# Reshaping a nanobody against an HCP-like protein from Rhizophagus

The starting design was a nanobody (VHH) of 113 residues, which could not be placed on its target, an HCP-like protein from Rhizophagus, with any confidence. Every structure and outcome here came from computation, and no affinity was measured.

Target sequence, possibly a single domain of the protein: MDFDINEVKYWYQKSAEIDNKVALYKLGEIFELGNGVNQNEIKAFYFYKLAAEKGCANGKYKLAYYFLHGIIVDVDKKKAFNLYKEAVEEGHENAQKSLALLLEKGEDK

Starting nanobody: QVQLQESGGGLVQPGGSLRLSCAASGTLASIDRLGWYRQAPGKERELVASIRNSGLISYAESVEGRFTISRDNVKNTLYLQMNSLKPEDTAMYYCRDLKATSWGQGTQVTVSS

Modelled complex:
Amino acid sequence: MDFDINEVKYWYQKSAEIDNKVALYKLGEIFELGNGVNQNEIKAFYFYKLAAEKGCANGKYKLAYYFLHGIIVDVDKKKAFNLYKEAVEEGHENAQKSLALLLEKGEDK
Amino acid sequence: QVQLQESGGGLVQPGGSLRLSCAASGTLASIDRLGWYRQAPGKERELVASIRNSGLISYAESVEGRFTISRDNVKNTLYLQMNSLKPEDTAMYYCRDLKATSWGQGTQVTVSS
Repeated sequence: MDFDINEVKYWYQKSAEIDNKVALYKLGEIFELGNGVNQNEIKAFYFYKLAAEKGCANGKYKLAYYFLHGIIVDVDKKKAFNLYKEAVEEGHENAQKSLALLLEKGEDK
Repeated sequence: QVQLQESGGGLVQPGGSLRLSCAASGTLASIDRLGWYRQAPGKERELVASIRNSGLISYAESVEGRFTISRDNVKNTLYLQMNSLKPEDTAMYYCRDLKATSWGQGTQVTVSS
């Protein structure tokens, strides 16, 4: 099934116009997984960052993973910890597991 | 310790092409994630292209369709083919192991009409 480039452009425009943190997070997933587009970690990071800046807990969780593991960005364990903590405060279950693991390893500093 | 050295920059007209090279002093294949960054005067460095040993390639939107990253693990060289160059592409270009903490000297690309 061919992915329509005009459909991708539409969602880019729609996200910018509405400033919708959920749509930005979904764009991050689309590019991370390559669902109907070529997989692209740089674009995935960009959209997760925008989603996190707008307060999306899923966006914060994914962004933290990129910083923790140095995926297309330099490793920053302190930033990853803070992002997981913010996501946990919003009820994010997988961020809770990730945060607990960091605390056990003493990587909260 | 693999060291990386950039070359191939220069002055070109808008619409022109350049090919940047990044020569490794050791085994390039030992580095999973390689990338090209650029820094224009007064701006932050940005990652414009990356490549993994798996073959996964990622581009920044500003260069997608115009730049092509490739690696030759036999020649121990990373490349950036830059086509349809614009004045906005004027910058110092760096190659780096994405996990490294240091930077090379870079190679200057200047696109001027």

Residues were numbered sequentially along each chain, rather than by an antibody scheme. Each variant was built on the running best, initially the starting design, and compared with it.

## The binder's CDR2 and CDR3

The first variant carried p.Ile57His in CDR2, where the isoleucine had no reliable partner on the target. When this swap was modeled, the complex was destabilized. The histidine version also lacked a dependable pose, so no contact could explain the difference.

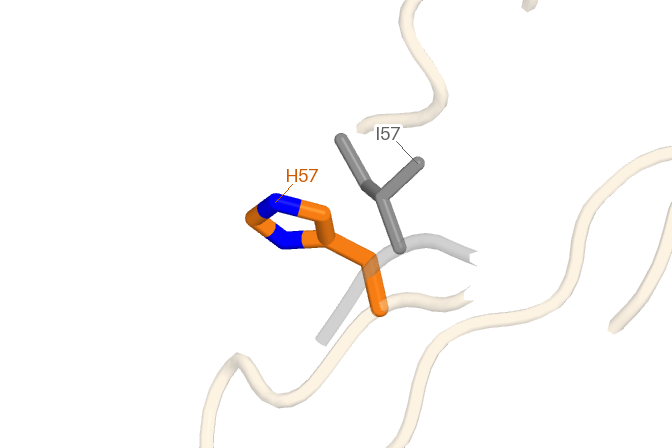
The p.Ile57His swap is shown with the old side chain in gray and the new in orange; target residues, blue in the close-ups, are too distant to appear here. Only one of the repeated predictions is pictured each time, with dashes for its possible hydrogen bonds; only those that persist from model to model count as bonds in the text.

Next came p.Leu56Gly with p.Tyr59Gln, replacing two large CDR2 side chains whose contacts were undefined. Against the running best, this variant lost on predicted affinity. Its placement remained uncertain. Both swaps reduced hydrophobic surface, and glycine loosens a backbone, but neither could be blamed individually.

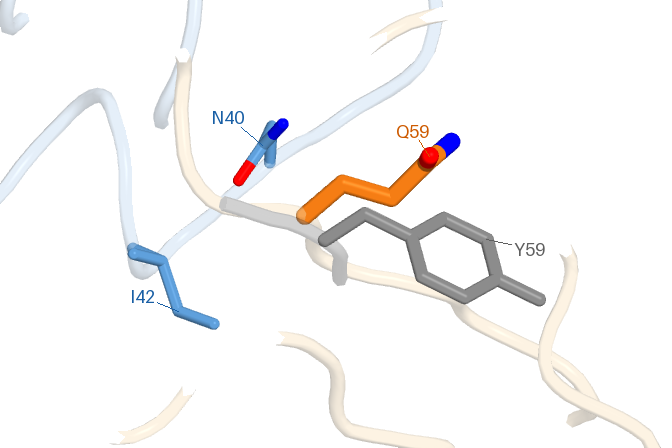
The p.Tyr59Gln swap is shown near target Asn40 and Ile42.

In CDR3, p.Arg96Ser exchanged a long, positively charged side chain, with no established partner, for a short polar one. This variant's binding was assessed as weaker than that of the running best in the prediction. No trustworthy pose emerged, leaving the loss of charge or reach as only a possible cause.

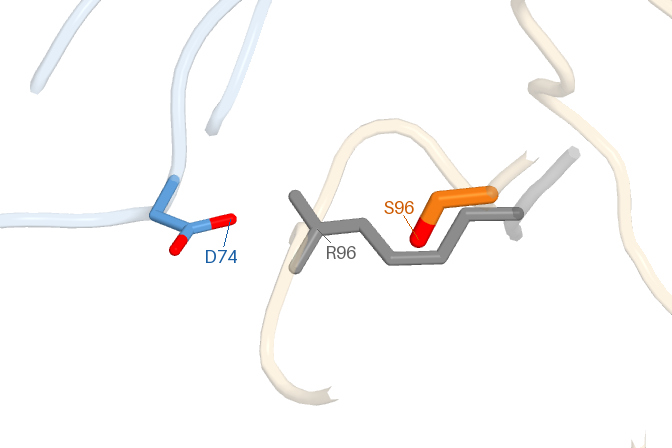
The p.Arg96Ser swap is shown with target Asp74.

The swap p.Tyr59His put a smaller, more polar ring in place of the CDR2 tyrosine, whose contacts were likewise unknown. After this swap, the computed affinity was lower. The nanobody still had no clear seat on the target, and the reason stayed obscure.

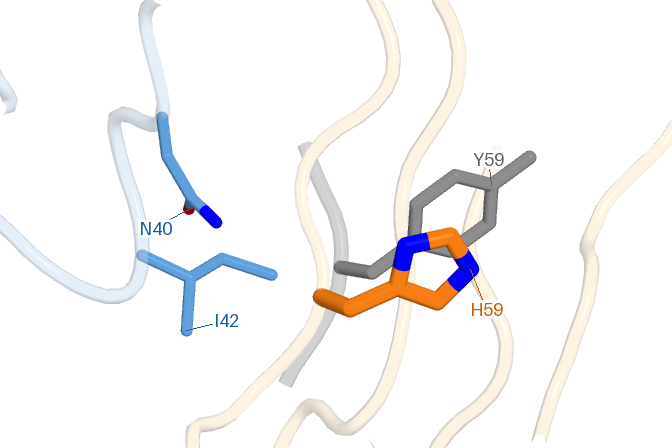
The p.Tyr59His swap is shown beside target Asn40 and Ile42.

Two conservative CDR3 swaps followed, p.Arg96Lys and p.Leu98Val, at residues with no assignable contacts. In the model, the variant looked like a worse binder than the running best. It preserved charge at 96 and hydrophobicity at 98 with shorter side chains, but its pose was too doubtful to show whether reach mattered. The starting design remained the running best.

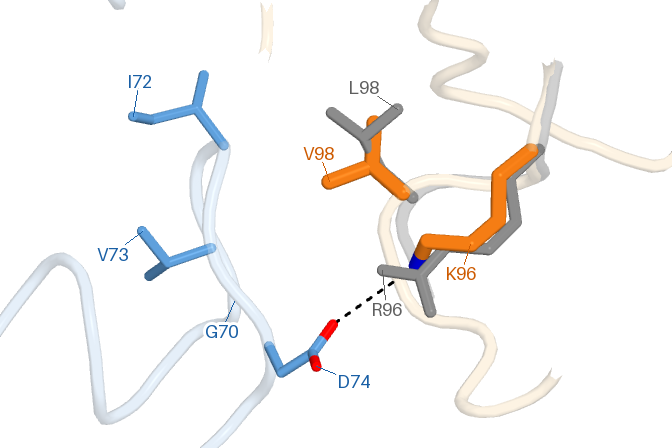
The p.Arg96Lys and p.Leu98Val swaps are shown with target Gly70, Ile72, Val73 and Asp74.

## Position 33 in CDR1

The swap p.Arg33His replaced a CDR1 arginine that had no discernible place against the target. When it was modeled, the complex was greatly stabilized, and this variant became the running best.

A defined pose now appeared, with binder CDR2 along target residues 39 to 42 and CDR3 by target Ile72 and Asp74. His33 itself only grazed target Glu41 and Ile72, too lightly to explain so large a gain. Perhaps the long, charged arginine had obstructed this arrangement, and the compact histidine let the surrounding residues approach.

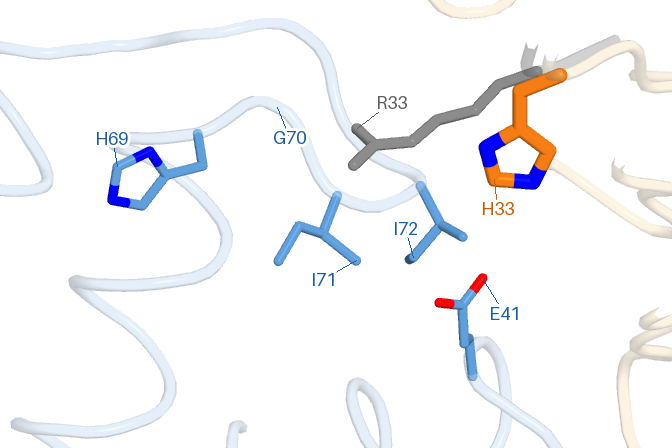
The p.Arg33His swap is shown with target Glu41, His69, Gly70, Ile71 and Ile72.

## Position 58 and the surrounding loops

On this new background, p.Ser58Asn enlarged a CDR2 residue that nestled against target Asn40, Glu41 and Ile42 and hydrogen-bonded to the Glu41 backbone. Against the running best, the variant lost heavily on predicted affinity. The pose became unreliable again. Asparagine can form hydrogen bonds too, so the likely problem was fit: a backbone partner offers little freedom to accommodate a longer side chain.

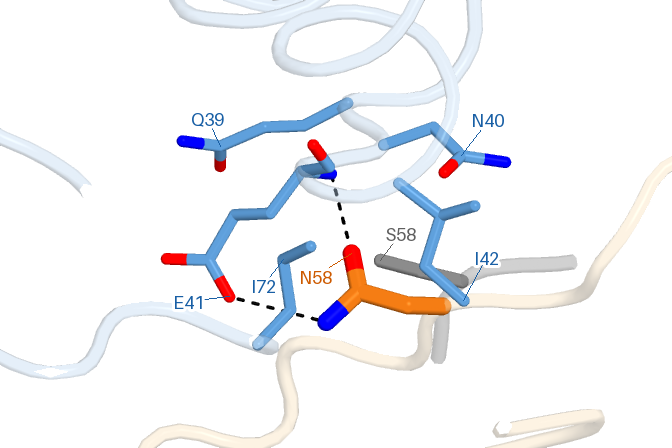
The p.Ser58Asn swap is shown among target Gln39, Asn40, Glu41, Ile42 and Ile72.

The pair p.Arg96Trp and p.Leu98Phe made two CDR3 positions aromatic. Binder Arg96 had formed a salt bridge with target Asp74, while Leu98 rested on target Ile72. The variant's computed binding was far weaker than that of the running best, and its placement was no longer credible. Tryptophan could not supply the charge for the salt bridge, and either ring might have crowded the surface, but their effects were not separated.

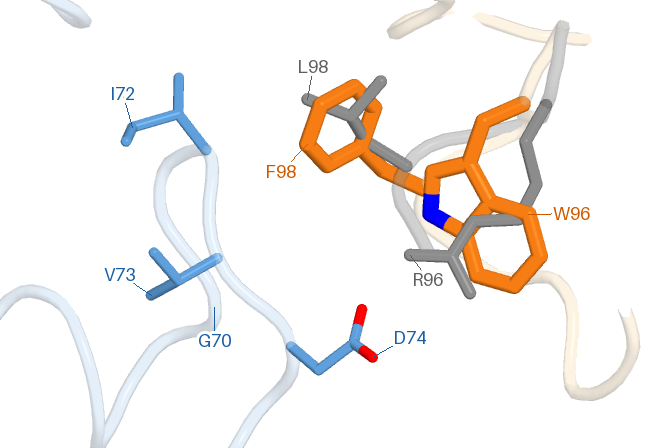
The p.Arg96Trp and p.Leu98Phe swaps are laid onto the earlier design's pose, with target Gly70, Ile72, Val73 and Asp74.

Two lysines entered through p.His33Lys and p.Ser58Lys. The histidine had brushed target Glu41 and Ile72, and the serine had held the Glu41 backbone. After these swaps, the expected affinity was much lower. No firm pose remained. Although lysine might seem a natural partner for a nearby glutamate, the length of one or both side chains probably outweighed any attraction.

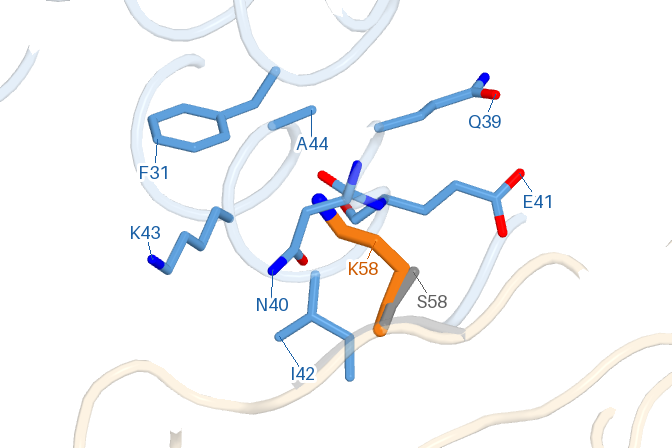
The p.Ser58Lys swap is laid onto the earlier design's pose, with target residues including Asn40, Glu41, Ile42 and Lys43.

The combination of p.Ser58Met and p.Arg96Val put hydrophobic residues in place of the binder's links to the target Glu41 backbone and Asp74. The modeled variant looked like a far worse binder than the running best. It could not be positioned reliably. Neither new side chain could reproduce the polar interaction it replaced, so either swap might have been responsible.

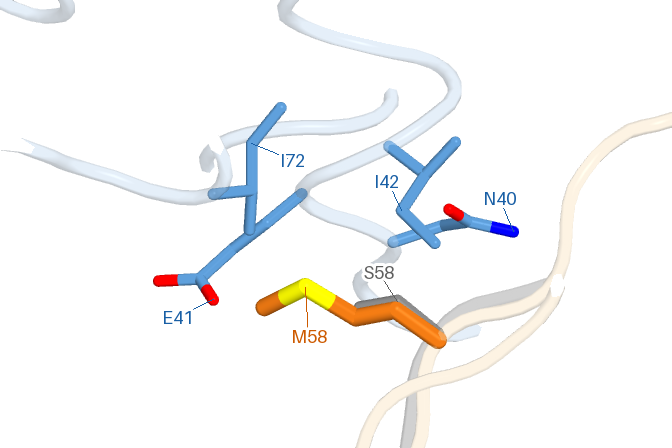
The p.Ser58Met swap is laid onto the earlier design's pose, with target Asn40, Glu41, Ile42 and Ile72.

Within CDR2, p.Leu56Ala trimmed a leucine lying against target Gln39 and Glu41, while p.Ser58Val replaced the hydrogen-bonding serine with a branched hydrocarbon side chain. When the pair was modeled, the complex was severely destabilized, and the pose dissolved into uncertainty. Reduced packing at 56 and added bulk without a hydroxyl at 58 were both plausible causes. The design carrying only p.Arg33His remained the running best.

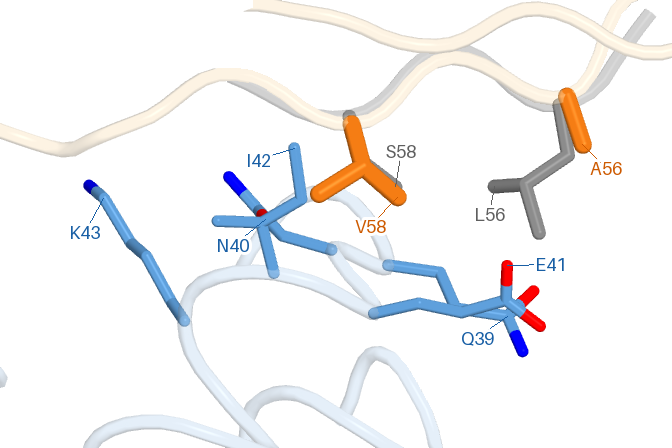
The p.Leu56Ala and p.Ser58Val swaps are laid onto the earlier design's pose, with target Gln39 through Lys43.

## Around target Asn40

The next variant joined p.Asp32Glu in CDR1 with p.Tyr59Gly in CDR2. Binder Asp32 had no persistent target contact, and Tyr59 hydrogen-bonded to target Asn40 through its own backbone. Against the running best, the variant won on predicted affinity, and both swaps were carried forward.

Glu32 also made no lasting contact, and Gly59 kept the backbone hydrogen bond. The tyrosine ring was apparently dispensable in this pose, but the unchanged contacts did not explain the gain or show which swap produced it.

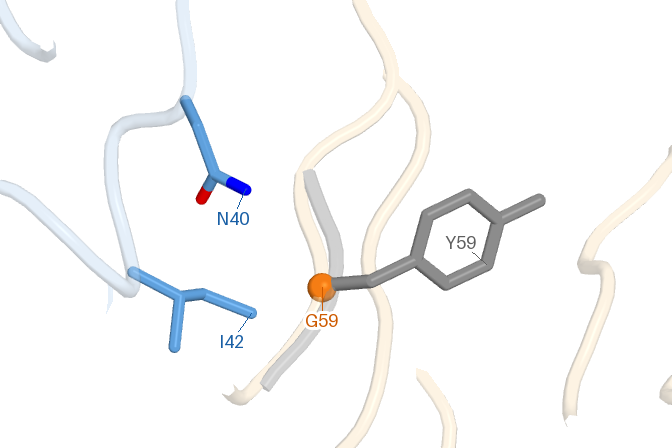
The p.Tyr59Gly swap is shown next to target Asn40 and Ile42.

Then p.Ser58Lys was tried alone, at the serine still tucked against target Asn40, Glu41 and Ile42 and bonded to the Glu41 backbone. This variant's binding was predicted to be far weaker than that of the running best. Once more, no convincing pose was found. Lysine at 58 was thus sufficient for a large loss, so the earlier double lysine variant said little about position 33. Every replacement tried at 58 was larger than serine, consistent with a tight space suited to a small hydroxyl side chain.

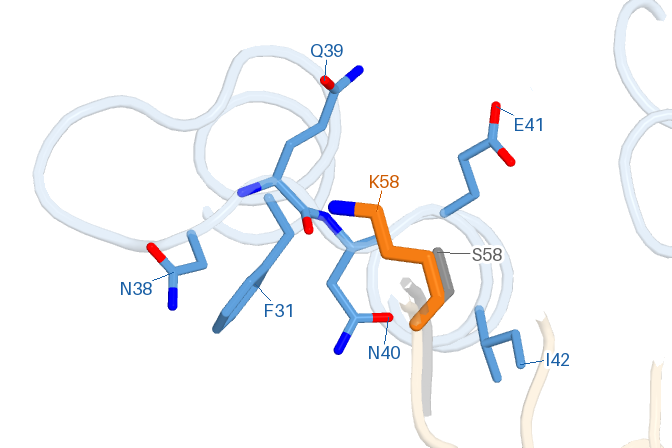
The p.Ser58Lys swap is laid onto the earlier design's pose, with target Phe31 and Asn38 through Ile42.

The swaps p.Ile57Leu and p.Gly59Asp flanked that serine. Binder Ile57 had only skimmed target Gln39, and Gly59 offered just its backbone bond to Asn40. After these swaps, the computed affinity was higher, and the variant became the running best.

Leu57 lightly touched target Gln39 and Asn40. Asp59 retained the backbone bond and added a side-chain hydrogen bond to Asn40 and a salt bridge with target Lys43, which binder Glu64 gave up. Elsewhere, binder Arg52 settled against target Glu41, and binder Glu61 against target Tyr46. A short carboxylate serving both Asn40 and Lys43 seemed the likelier source of the gain, though this variant alone could not separate the swaps.

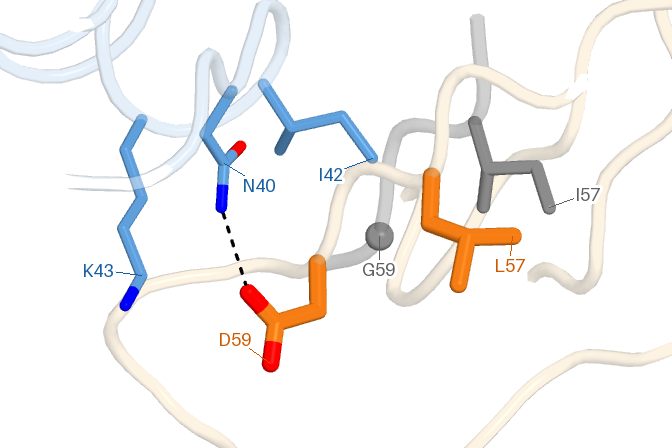
The p.Ile57Leu and p.Gly59Asp swaps are shown with target Asn40, Ile42 and Lys43.

The swap p.Asp59Tyr restored the original residue in place of the aspartate that engaged target Asn40 and Lys43, leaving Leu57 intact. In the prediction, this variant looked like a worse binder than the running best, and it was dropped.

Tyr59 kept only the backbone bond to Asn40. Binder Glu64 resumed its salt bridge with target Lys43, and binder Glu61 shifted its packing from Tyr46 to Lys43, evidently without making up the difference. This single swap showed that aspartate was favored over tyrosine here, probably for its side-chain hydrogen bond and charge.

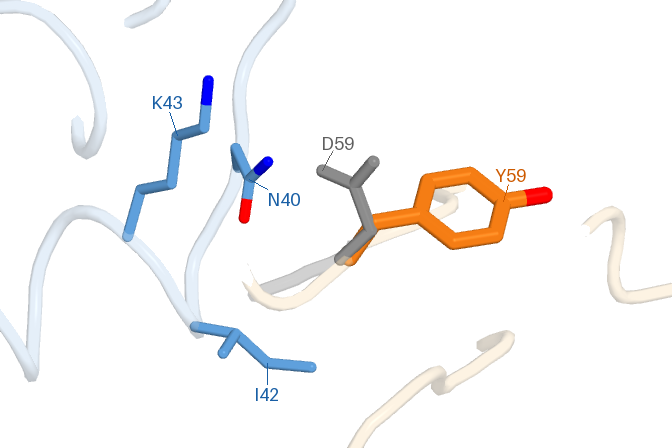
The p.Asp59Tyr swap is shown with target Asn40, Ile42 and Lys43.

## Positions 50 and 52 in CDR2

The swaps p.Ser50Ala and p.Arg52Ile removed two polar side chains. Binder Ser50 had made glancing contact with target Ile42 and Ile72, while Arg52 lay against target Glu41 and formed a salt bridge with it. When both were modeled, the complex was strongly destabilized, and the nanobody's position became indeterminate. Losing the salt bridge was the more obvious explanation, but a role for the serine hydroxyl could not be excluded.

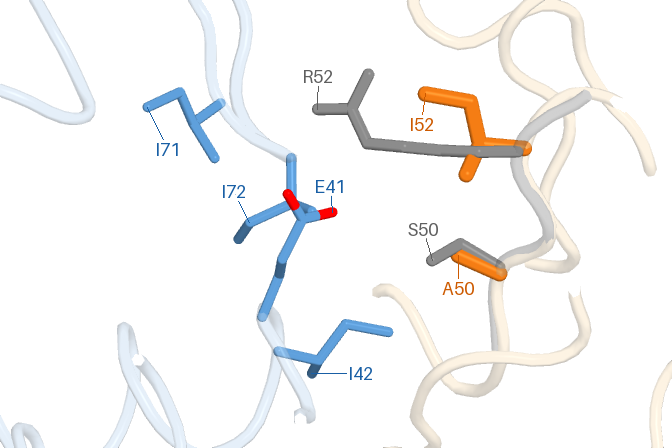
The p.Ser50Ala and p.Arg52Ile swaps are laid onto the earlier design's pose, with target Glu41, Ile42, Ile71 and Ile72.

## The whole interface

The best design overall carried p.Asp32Glu, p.Arg33His, p.Ile57Leu and p.Gly59Asp, the last at the position that began as tyrosine. It was predicted to bind far better than the start, with moderate confidence in its interface.

Final nanobody: QVQLQESGGGLVQPGGSLRLSCAASGTLASIEHLGWYRQAPGKERELVASIRNSGLLSDAESVEGRFTISRDNVKNTLYLQMNSLKPEDTAMYYCRDLKATSWGQGTQVTVSS

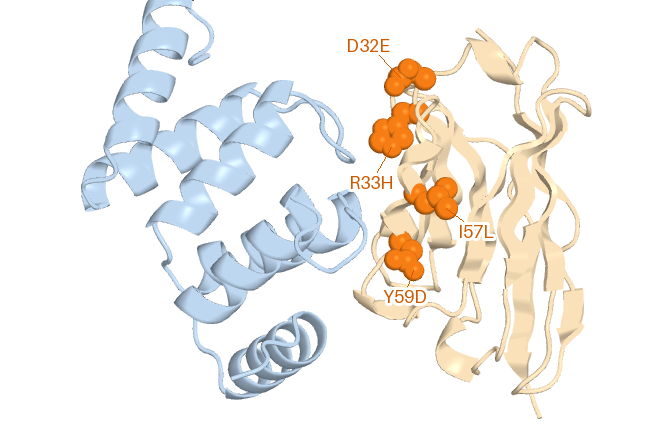
The final complex is shown with the target in pale blue, the binder in pale orange and the side chains that differ from the start as orange spheres.

The modeled site spanned target helix residues Glu41, Ile42, Lys43, Tyr46 and Phe47 and loop residues Gln39, Asn40, Ile71, Ile72 and Asp74. Against it, the predictions favored a small hydroxyl at binder position 58, bonded to the Glu41 backbone, and a short acidic residue at 59, engaging Asn40 and Lys43. At 33, they strongly favored histidine over arginine, despite its faint direct contact.

The favored design also paired binder Arg52 with target Glu41 and binder Arg96 with target Asp74. Its leucines supplied packing: framework Leu47 on target Ile42 and Ile72, Leu56 on Gln39 and Glu41, and Leu98 on Ile72. Framework Glu61 lay against target Tyr46 and Phe47. Support for these residues was less direct, since none was swapped alone once a pose existed, and no separate benefit was established for Glu32 or Leu57.

The predictions argued most clearly against enlarging Ser58 or restoring arginine at 33 or tyrosine at 59, and more tentatively against hydrophobic replacements for Arg52 and Arg96. They favored compact side chains near the target backbone and complementary charges facing its charged residues, with leucines covering its exposed isoleucines.